Mutating a minibinder against a bacterial DUF2249 protein

The target is a bacterial DUF2249 domain-containing protein: MIQTNAIKVIDGRGLEPPEPFMLMMEALNGSCPGEATLLLLLREPFPLYHALDAGGFAYQTRHAADGTVEILGWRSPE

The starting binder has 82 residues: MILEVKIRIFKLNENATLYILSILYRDKDGNLKEISIVTIRQLKKGKIIYFIFIYVFEVDEKTGKRKLIGEYSAVITEPLNQ

The two are predicted to dock like this:
Amino acid sequence: MIQTNAIKVIDGRGLEPPEPFMLMMEALNGSCPGEATLLLLLREPFPLYHALDAGGFAYQTRHAADGTVEILGWRSPE
Amino acid sequence: MILEVKIRIFKLNENATLYILSILYRDKDGNLKEISIVTIRQLKKGKIIYFIFIYVFEVDEKTGKRKLIGEYSAVITEPLNQ
Repeated sequence: MIQTNAIKVIDGRGLEPPEPFMLMMEALNGSCPGEATLLLLLREPFPLYHALDAGGFAYQTRHAADGTVEILGWRSPE
Repeated sequence: MILEVKIRIFKLNENATLYILSILYRDKDGNLKEISIVTIRQLKKGKIIYFIFIYVFEVDEKTGKRKLIGEYSAVITEPLNQ
């Protein structure tokens, strides 16, 4: 059996809060296991982490060399 | 004067709901403003925890561009059965 991951990308670097937050949560809430959403921002979104934790989503944050903050989110197993 | 109210509700699971309320209004000086309130309501260990984030914008009438002029947050915890 082959597991595949689909990644939806949301570029939020030109958006004001809470728009990137809303788009990220909408995508994750409608997602299936094995689907991930990547959000791009210019600063770390601490409010988002509370929502992700409360909703049972896992996430991984990476800081790119160009200053982009990359937040990859997906449904936690179970 | 309130011009528009938008509400978005995302039920994340049995114990967590996300509310996004946006209010577009004119202040008494005629300036166009928007308030966005993000609330995360979480039931956990017999308590209700609210994470609240508030954003206030001035809105340019010609372009619709929002300029953030206020940002606030709070955490409120209430017992379910007191």

All structures and outcomes here are computed predictions, untested by experiment.

Binder F51 (strand 4) rests on target H50, and E71 (strand 5) forms a salt bridge with target R43. Which way do F51Q and E71R shift predicted affinity?

Result: Downward; predicted affinity drops. Q51 hydrogen-bonds to target H50, but R71 puts a positive charge beside target R43. Repulsion probably outweighs the new bond.

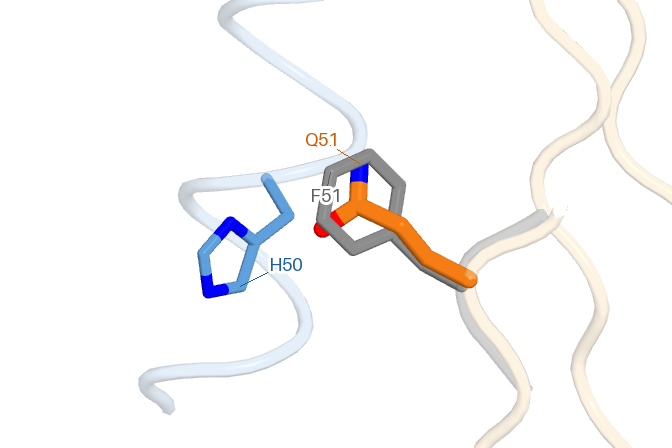
F51Q beside target H50, with the old side chain gray, the new one orange and target residues blue. Each close-up shows one of several predicted models, with close polar atoms joined by dashes; the discussion ignores those that don't recur across predictions.

On strand 2, A16 touches target A54 and L18 touches target F21 and M25; Q42 (strand 3) also meets target A54. Would A16L, L18A and Q42L be expected to raise or lower binding?

Result: Lower it sharply, by prediction. No reliable complex emerges, so crowding at 16 and a cavity at 18 are only guesses.

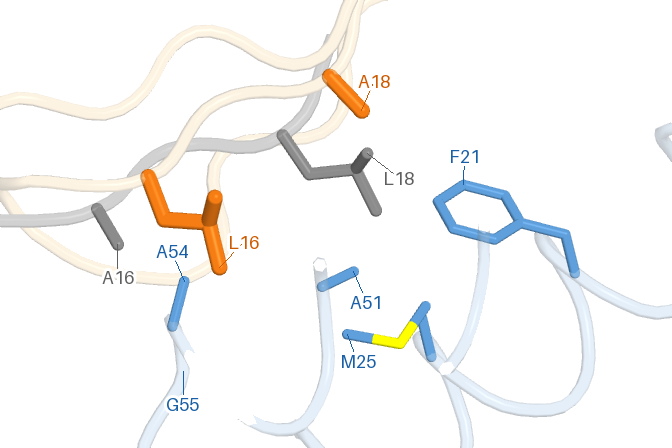
A16L and L18A near target F21, M25 and A54.

If the working design acquires only Q42E, against target A54, which way would binding move?

Result: Downward, the prediction suggests. E42 keeps that contact, so contacts do not explain the loss; partly burying a charge may be costly.

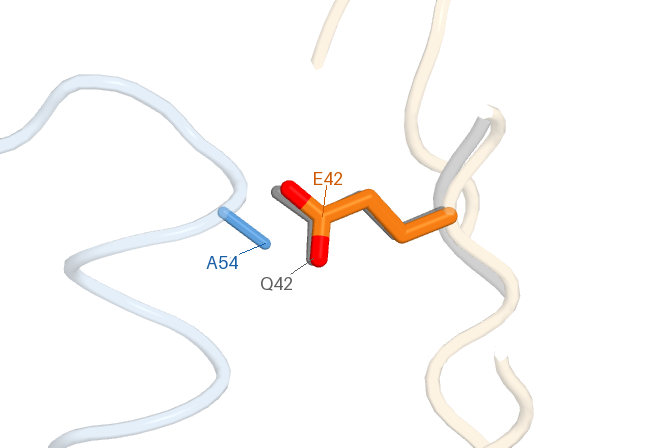
Q42E beside target A54.

L12 (strand 1) lies against target M25 and G55, and F57 (strand 4) against target E16 and P17. Does the L12I, F57Y mutant outperform the working design?

Result: No, it is predicted to underperform. I12 trades target G55 for A51 and N29, while Y57 only grazes target P17. Binder N13 loses its hydrogen bond to target G55, and gains elsewhere apparently fail to compensate.

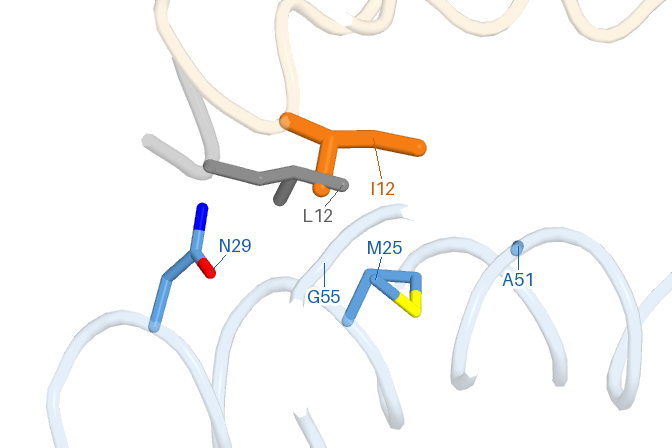
L12I among target M25, N29, A51 and G55.

Which way does Q42F, placing a ring where glutamine meets target A54, shift affinity?

Result: Downward; modelled affinity falls. F42 still touches target A54, but N13 loses its bond to the target G55 backbone, perhaps displaced by the added bulk.

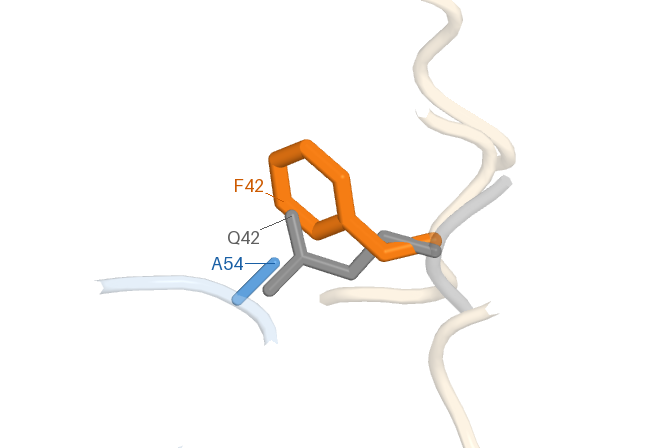
Q42F beside target A54.

On strand 3, V38 contacts target P18 and F21, and I40 contacts target H50 and A51. Would V38W with I40N raise or lower binding?

Result: Lower it greatly, by prediction. The binder cannot be placed with confidence. Tryptophan may be too large, or asparagine too polar, for this mostly nonpolar patch.

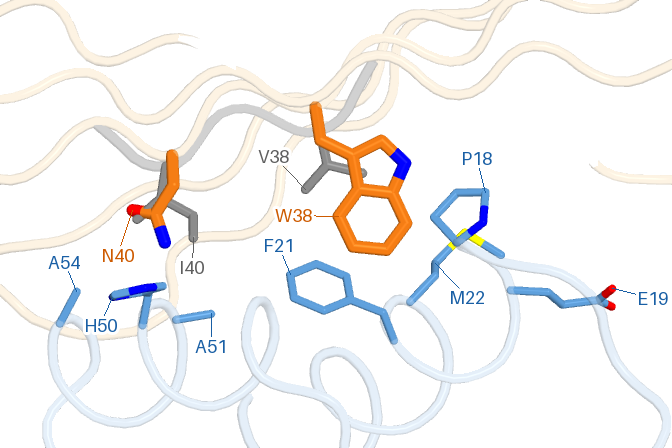
V38W and I40N, laid onto the earlier pose, near target P18, F21, H50 and A51.

L12 touches target M25 and G55, I40 target H50 and A51, and F53 (strand 4) target P47. With L12F, I40M and F53S, where would binding move?

Result: Far downward in the model, which finds no dependable arrangement. Reshaping several hydrophobic contacts together plausibly spoils the fit.

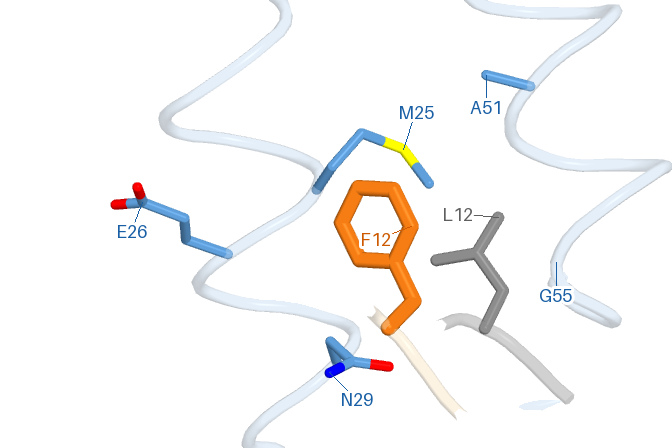
L12F near target M25, N29 and G55.

Y55 (strand 4) covers target P17 and P18. Does the Y55I mutant outperform the working design?

Result: No, weaker binding is expected. I55 merely brushes target P17, while V38 loses target P18 and N13 its bond to target G55. A flat ring probably suits the prolines better.

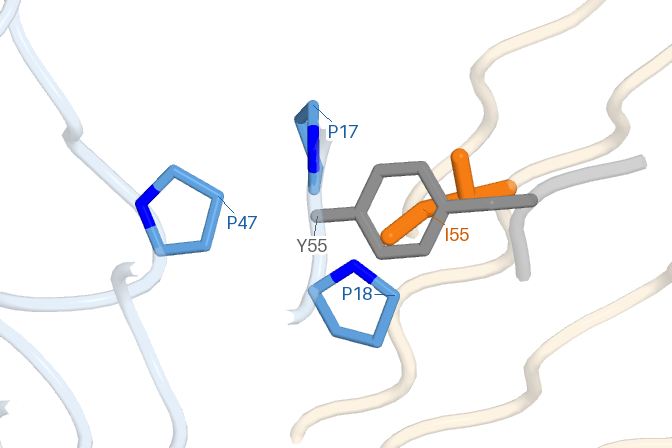
Y55I near target P17, P18 and P47.

F53 sits on target P47 and Y55 on target P17 and P18, while T77 (strand 5) has no steady contact. Which way do F53Y, Y55F and T77I shift affinity?

Result: Downward; computed affinity drops. Both rings keep their prolines, and Y53 adds hydrogen bonds to target H50 and the P47 backbone. The contacts leave this loss unexplained.

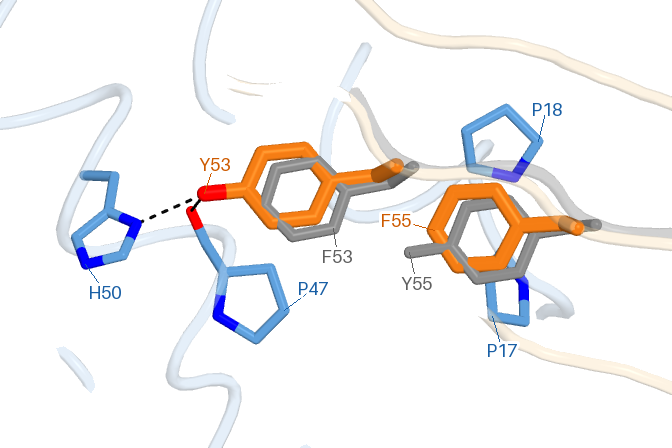
Y55F and F53Y with target P17, P18, P47 and H50.

On strand 1, R8 touches target M22 and pairs with E26, while K11 grazes target N29. Would R8K and K11F, together with F53Y over target P47, raise or lower binding?

Result: Raise it, by prediction, and this mutant becomes the working design. K8 keeps arginine's contacts, F11 still only grazes, Y53 hydrogen-bonds to target H50, and L12 reaches target N29. No single mutation can take the credit.

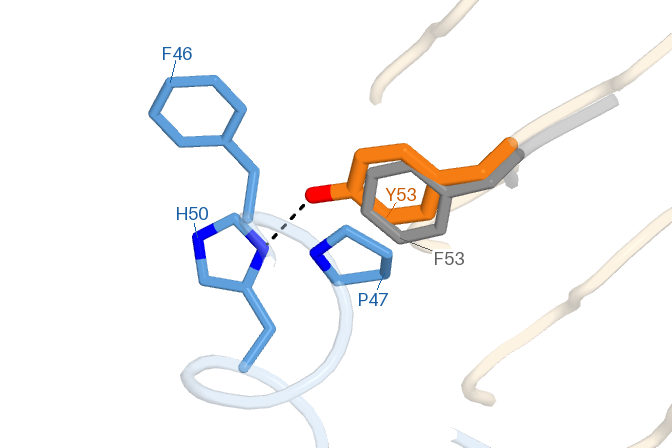
F53Y beside target F46, P47 and H50.

Binder F57 leans on target E16 and P17. If the working design acquires F57L, where would binding move?

Result: Upward in the model, so L57 is kept. It retains target E16, while R66 and L68 on strand 5 now reach target E16 and P17 respectively. The smaller side chain may let them approach.

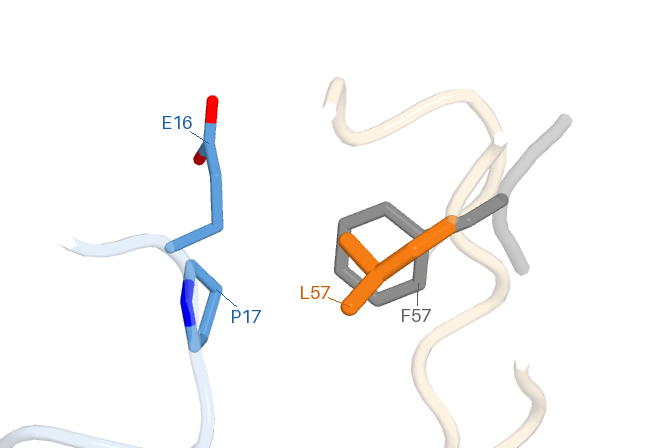
F57L beside target E16 and P17.

F11 skims target N29, R66 touches target E16, and E71 pairs with target R43. Does the F11W, R66F, E71P mutant outperform the working design?

Result: No, it is predicted to underperform badly. F66 covers target E16 and P17 and the W11 backbone bonds to target N29, but the salt bridge disappears and binder E34 nears the like-charged target E16. Proline may also distort strand 5.

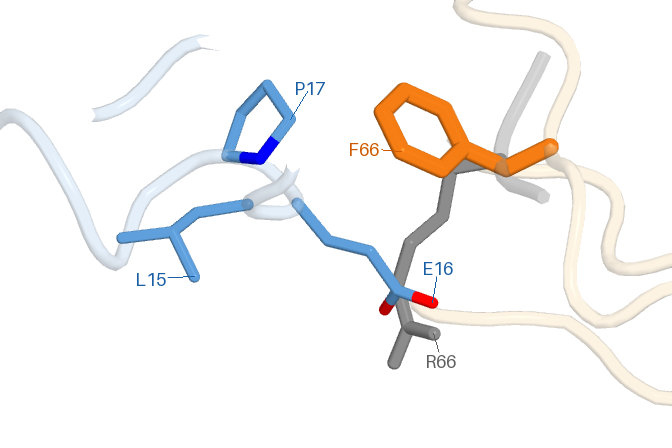
R66F near target L15, E16 and P17, with the old binder laid onto the new pose.

S22 (strand 2) and S73 (strand 5) lack steady contacts, and F51 rests on target H50. Which way do S22K, F51Q and S73D shift affinity?

Result: Upward; predicted affinity rises, and all three are kept. Q51 stays on target H50, D73 has no steady partner, and K22 lightly touches target P18, E19 and M22. Attraction to that glutamate may help.

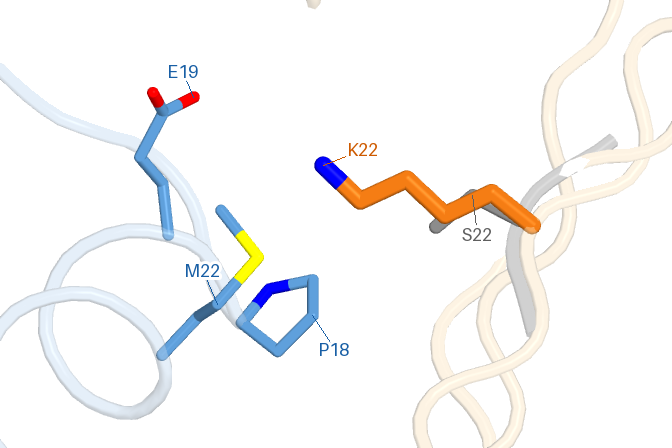
S22K near target P18, E19 and M22.

Y53 lies on target P47 and hydrogen-bonds to target H50. Would the reversal Y53F raise or lower binding?

Result: Neither; predicted binding is about the same, and Y53 stays. F53 touches both residues while Q51 takes over the bond to target H50, suggesting the hydroxyl is dispensable here.

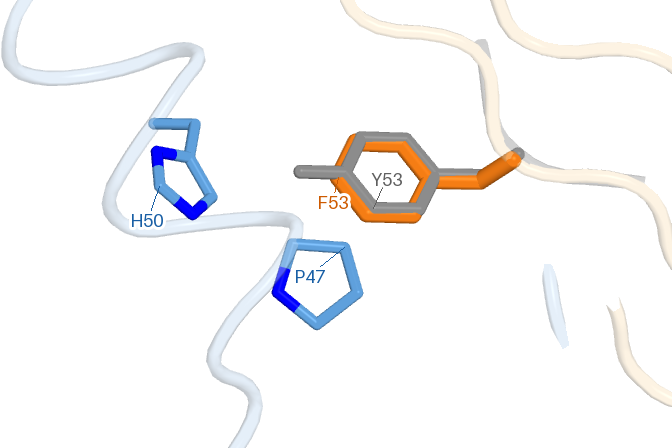
Y53F beside target P47 and H50.

S36 (strand 3) meets target P18, Q42 target A54, and Q51 target H50. With S36A, Q42E and Q51S, where would binding move?

Result: Steeply downward, by prediction, with no trustworthy complex. Q42E was already unfavorable alone, and trimming the other two side chains may compound the loss.

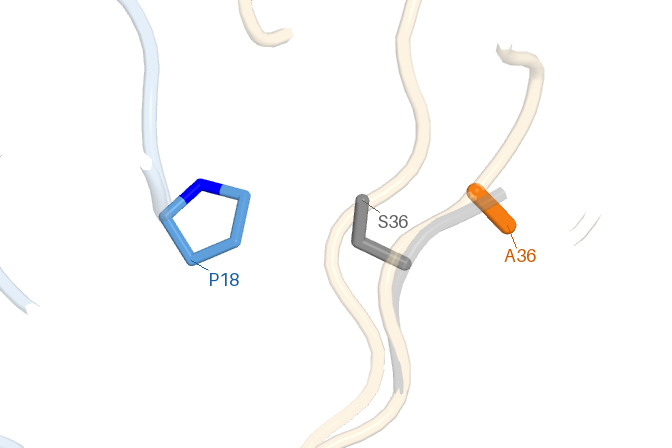
S36A beside target P18, laid onto the earlier pose.

On strand 2, L18 touches target F21 and M25, and I20 touches target F21 and M22. Does the L18V, I20V mutant outperform the working design?

Result: Yes, it is predicted to, and both valines are carried forward. V18 keeps target F21, V20 keeps target M22, and F10 gains target M25. Compact, strand-favoring valines may let the sheet sit closer.

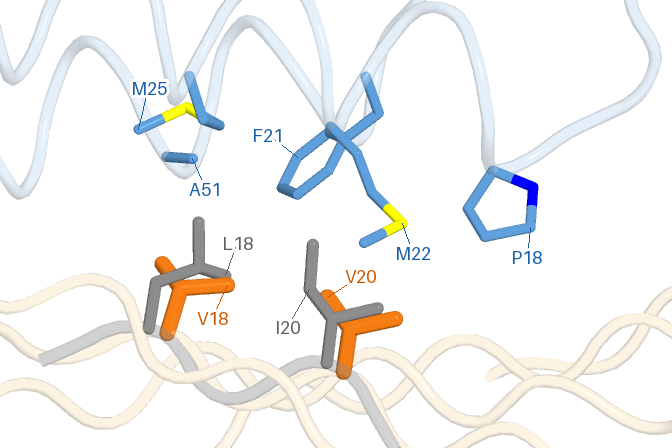
L18V and I20V near target F21, M22 and M25.

A16 touches target A54, and K22 by now forms a salt bridge with target E19 and rests on M22. Which way do A16M and K22R shift affinity?

Result: Downward; computed affinity falls sharply. R22 keeps lysine's contacts and M16 adds target A51, but hydrogen bonds from the F11 backbone to target N29 and from N13 to target G55 vanish. Bulk at 16 may pry strand 1 away.

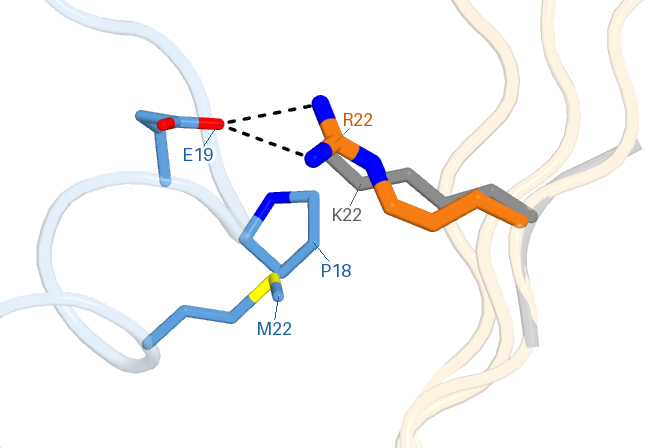
K22R near target P18, E19 and M22.

F10 (strand 1) spans target M22, M25 and E26, and Y53 engages target P47 and H50. Would F10V with Y53W raise or lower binding?

Result: Lower it greatly, the model predicts. V10 loses target E26, and W53 makes no bond to target H50. Binder F11 takes over target M25 and G55 from L12, suggesting strand 1 has shifted.

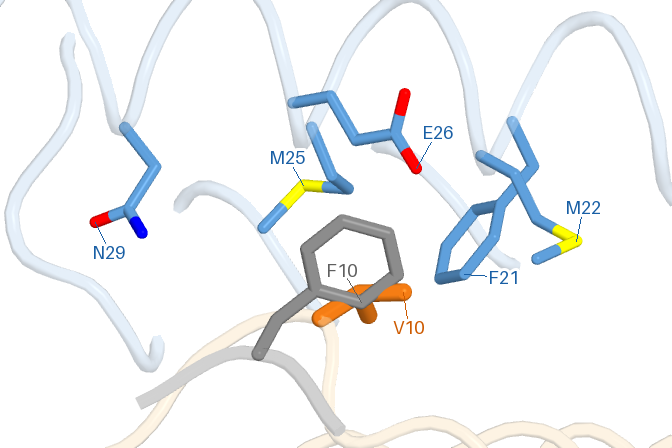
F10V among target F21, M22, M25, E26 and N29.

If the same F10V mutation instead comes with Q42Y, against target A54, where would binding move?

Result: Far downward, by prediction. Y42 keeps target A54, but F11 again displaces L12 from target M25 and loses its backbone bond to target N29. The repetition implicates F10V, though neither mutant isolates it.

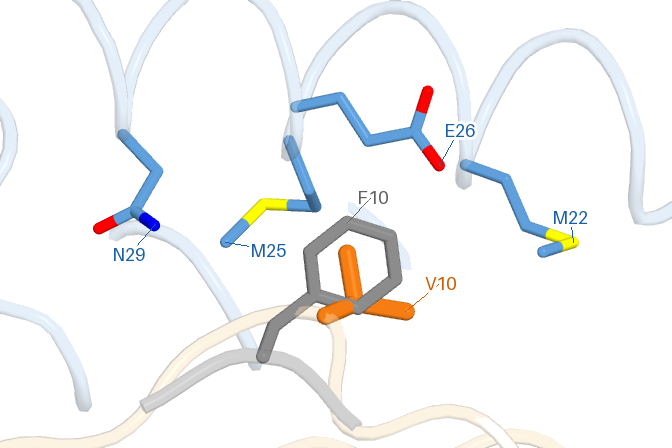
F10V near target M22, M25, E26 and N29.

The best design carries R8K, K11F, L18V, I20V, S22K, F51Q, F53Y, F57L and S73D. Its interface is confidently modelled, and it is predicted to bind far better than the start: MILEVKIKIFFLNENATVYVLKILYRDKDGNLKEISIVTIRQLKKGKIIYQIYIYVLEVDEKTGKRKLIGEYDAVITEPLNQ

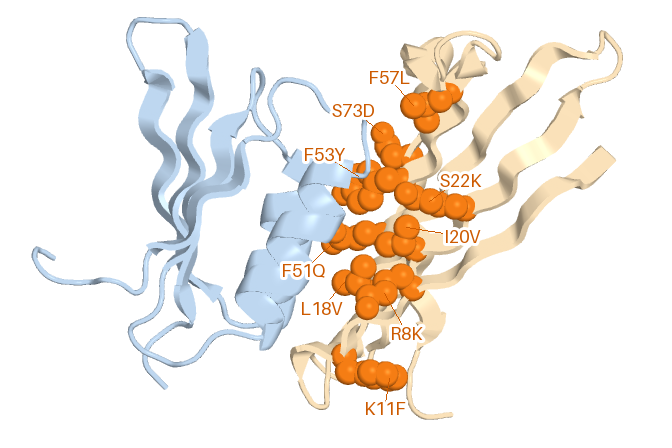
The final complex, with the target pale blue, the binder pale orange and changed side chains as orange spheres.

The predictions favor a closely fitted hydrophobic center: binder F10, L12, V18, V20 and V38 over target F21, M22 and M25, with I40 on target H50 and A51. Near target A54 and G55, they favor a small A16, a neutral Q42 and the hydrogen bonds of N13. Rings at binder 53 and 55 suit the target's prolines, with tyrosine or phenylalanine serving at 53, while leucine beats phenylalanine at 57. Around the rim, binder K8, K22 and E71 complement target E26, E19 and R43 respectively.

They disfavor glutamate or phenylalanine at binder 42 and isoleucine at 55. Less certainly, since these mutations came in combinations, they also argue against enlarging 16 or 38, shrinking F10, replacing L12 or I40, and giving up the negative charge at 71.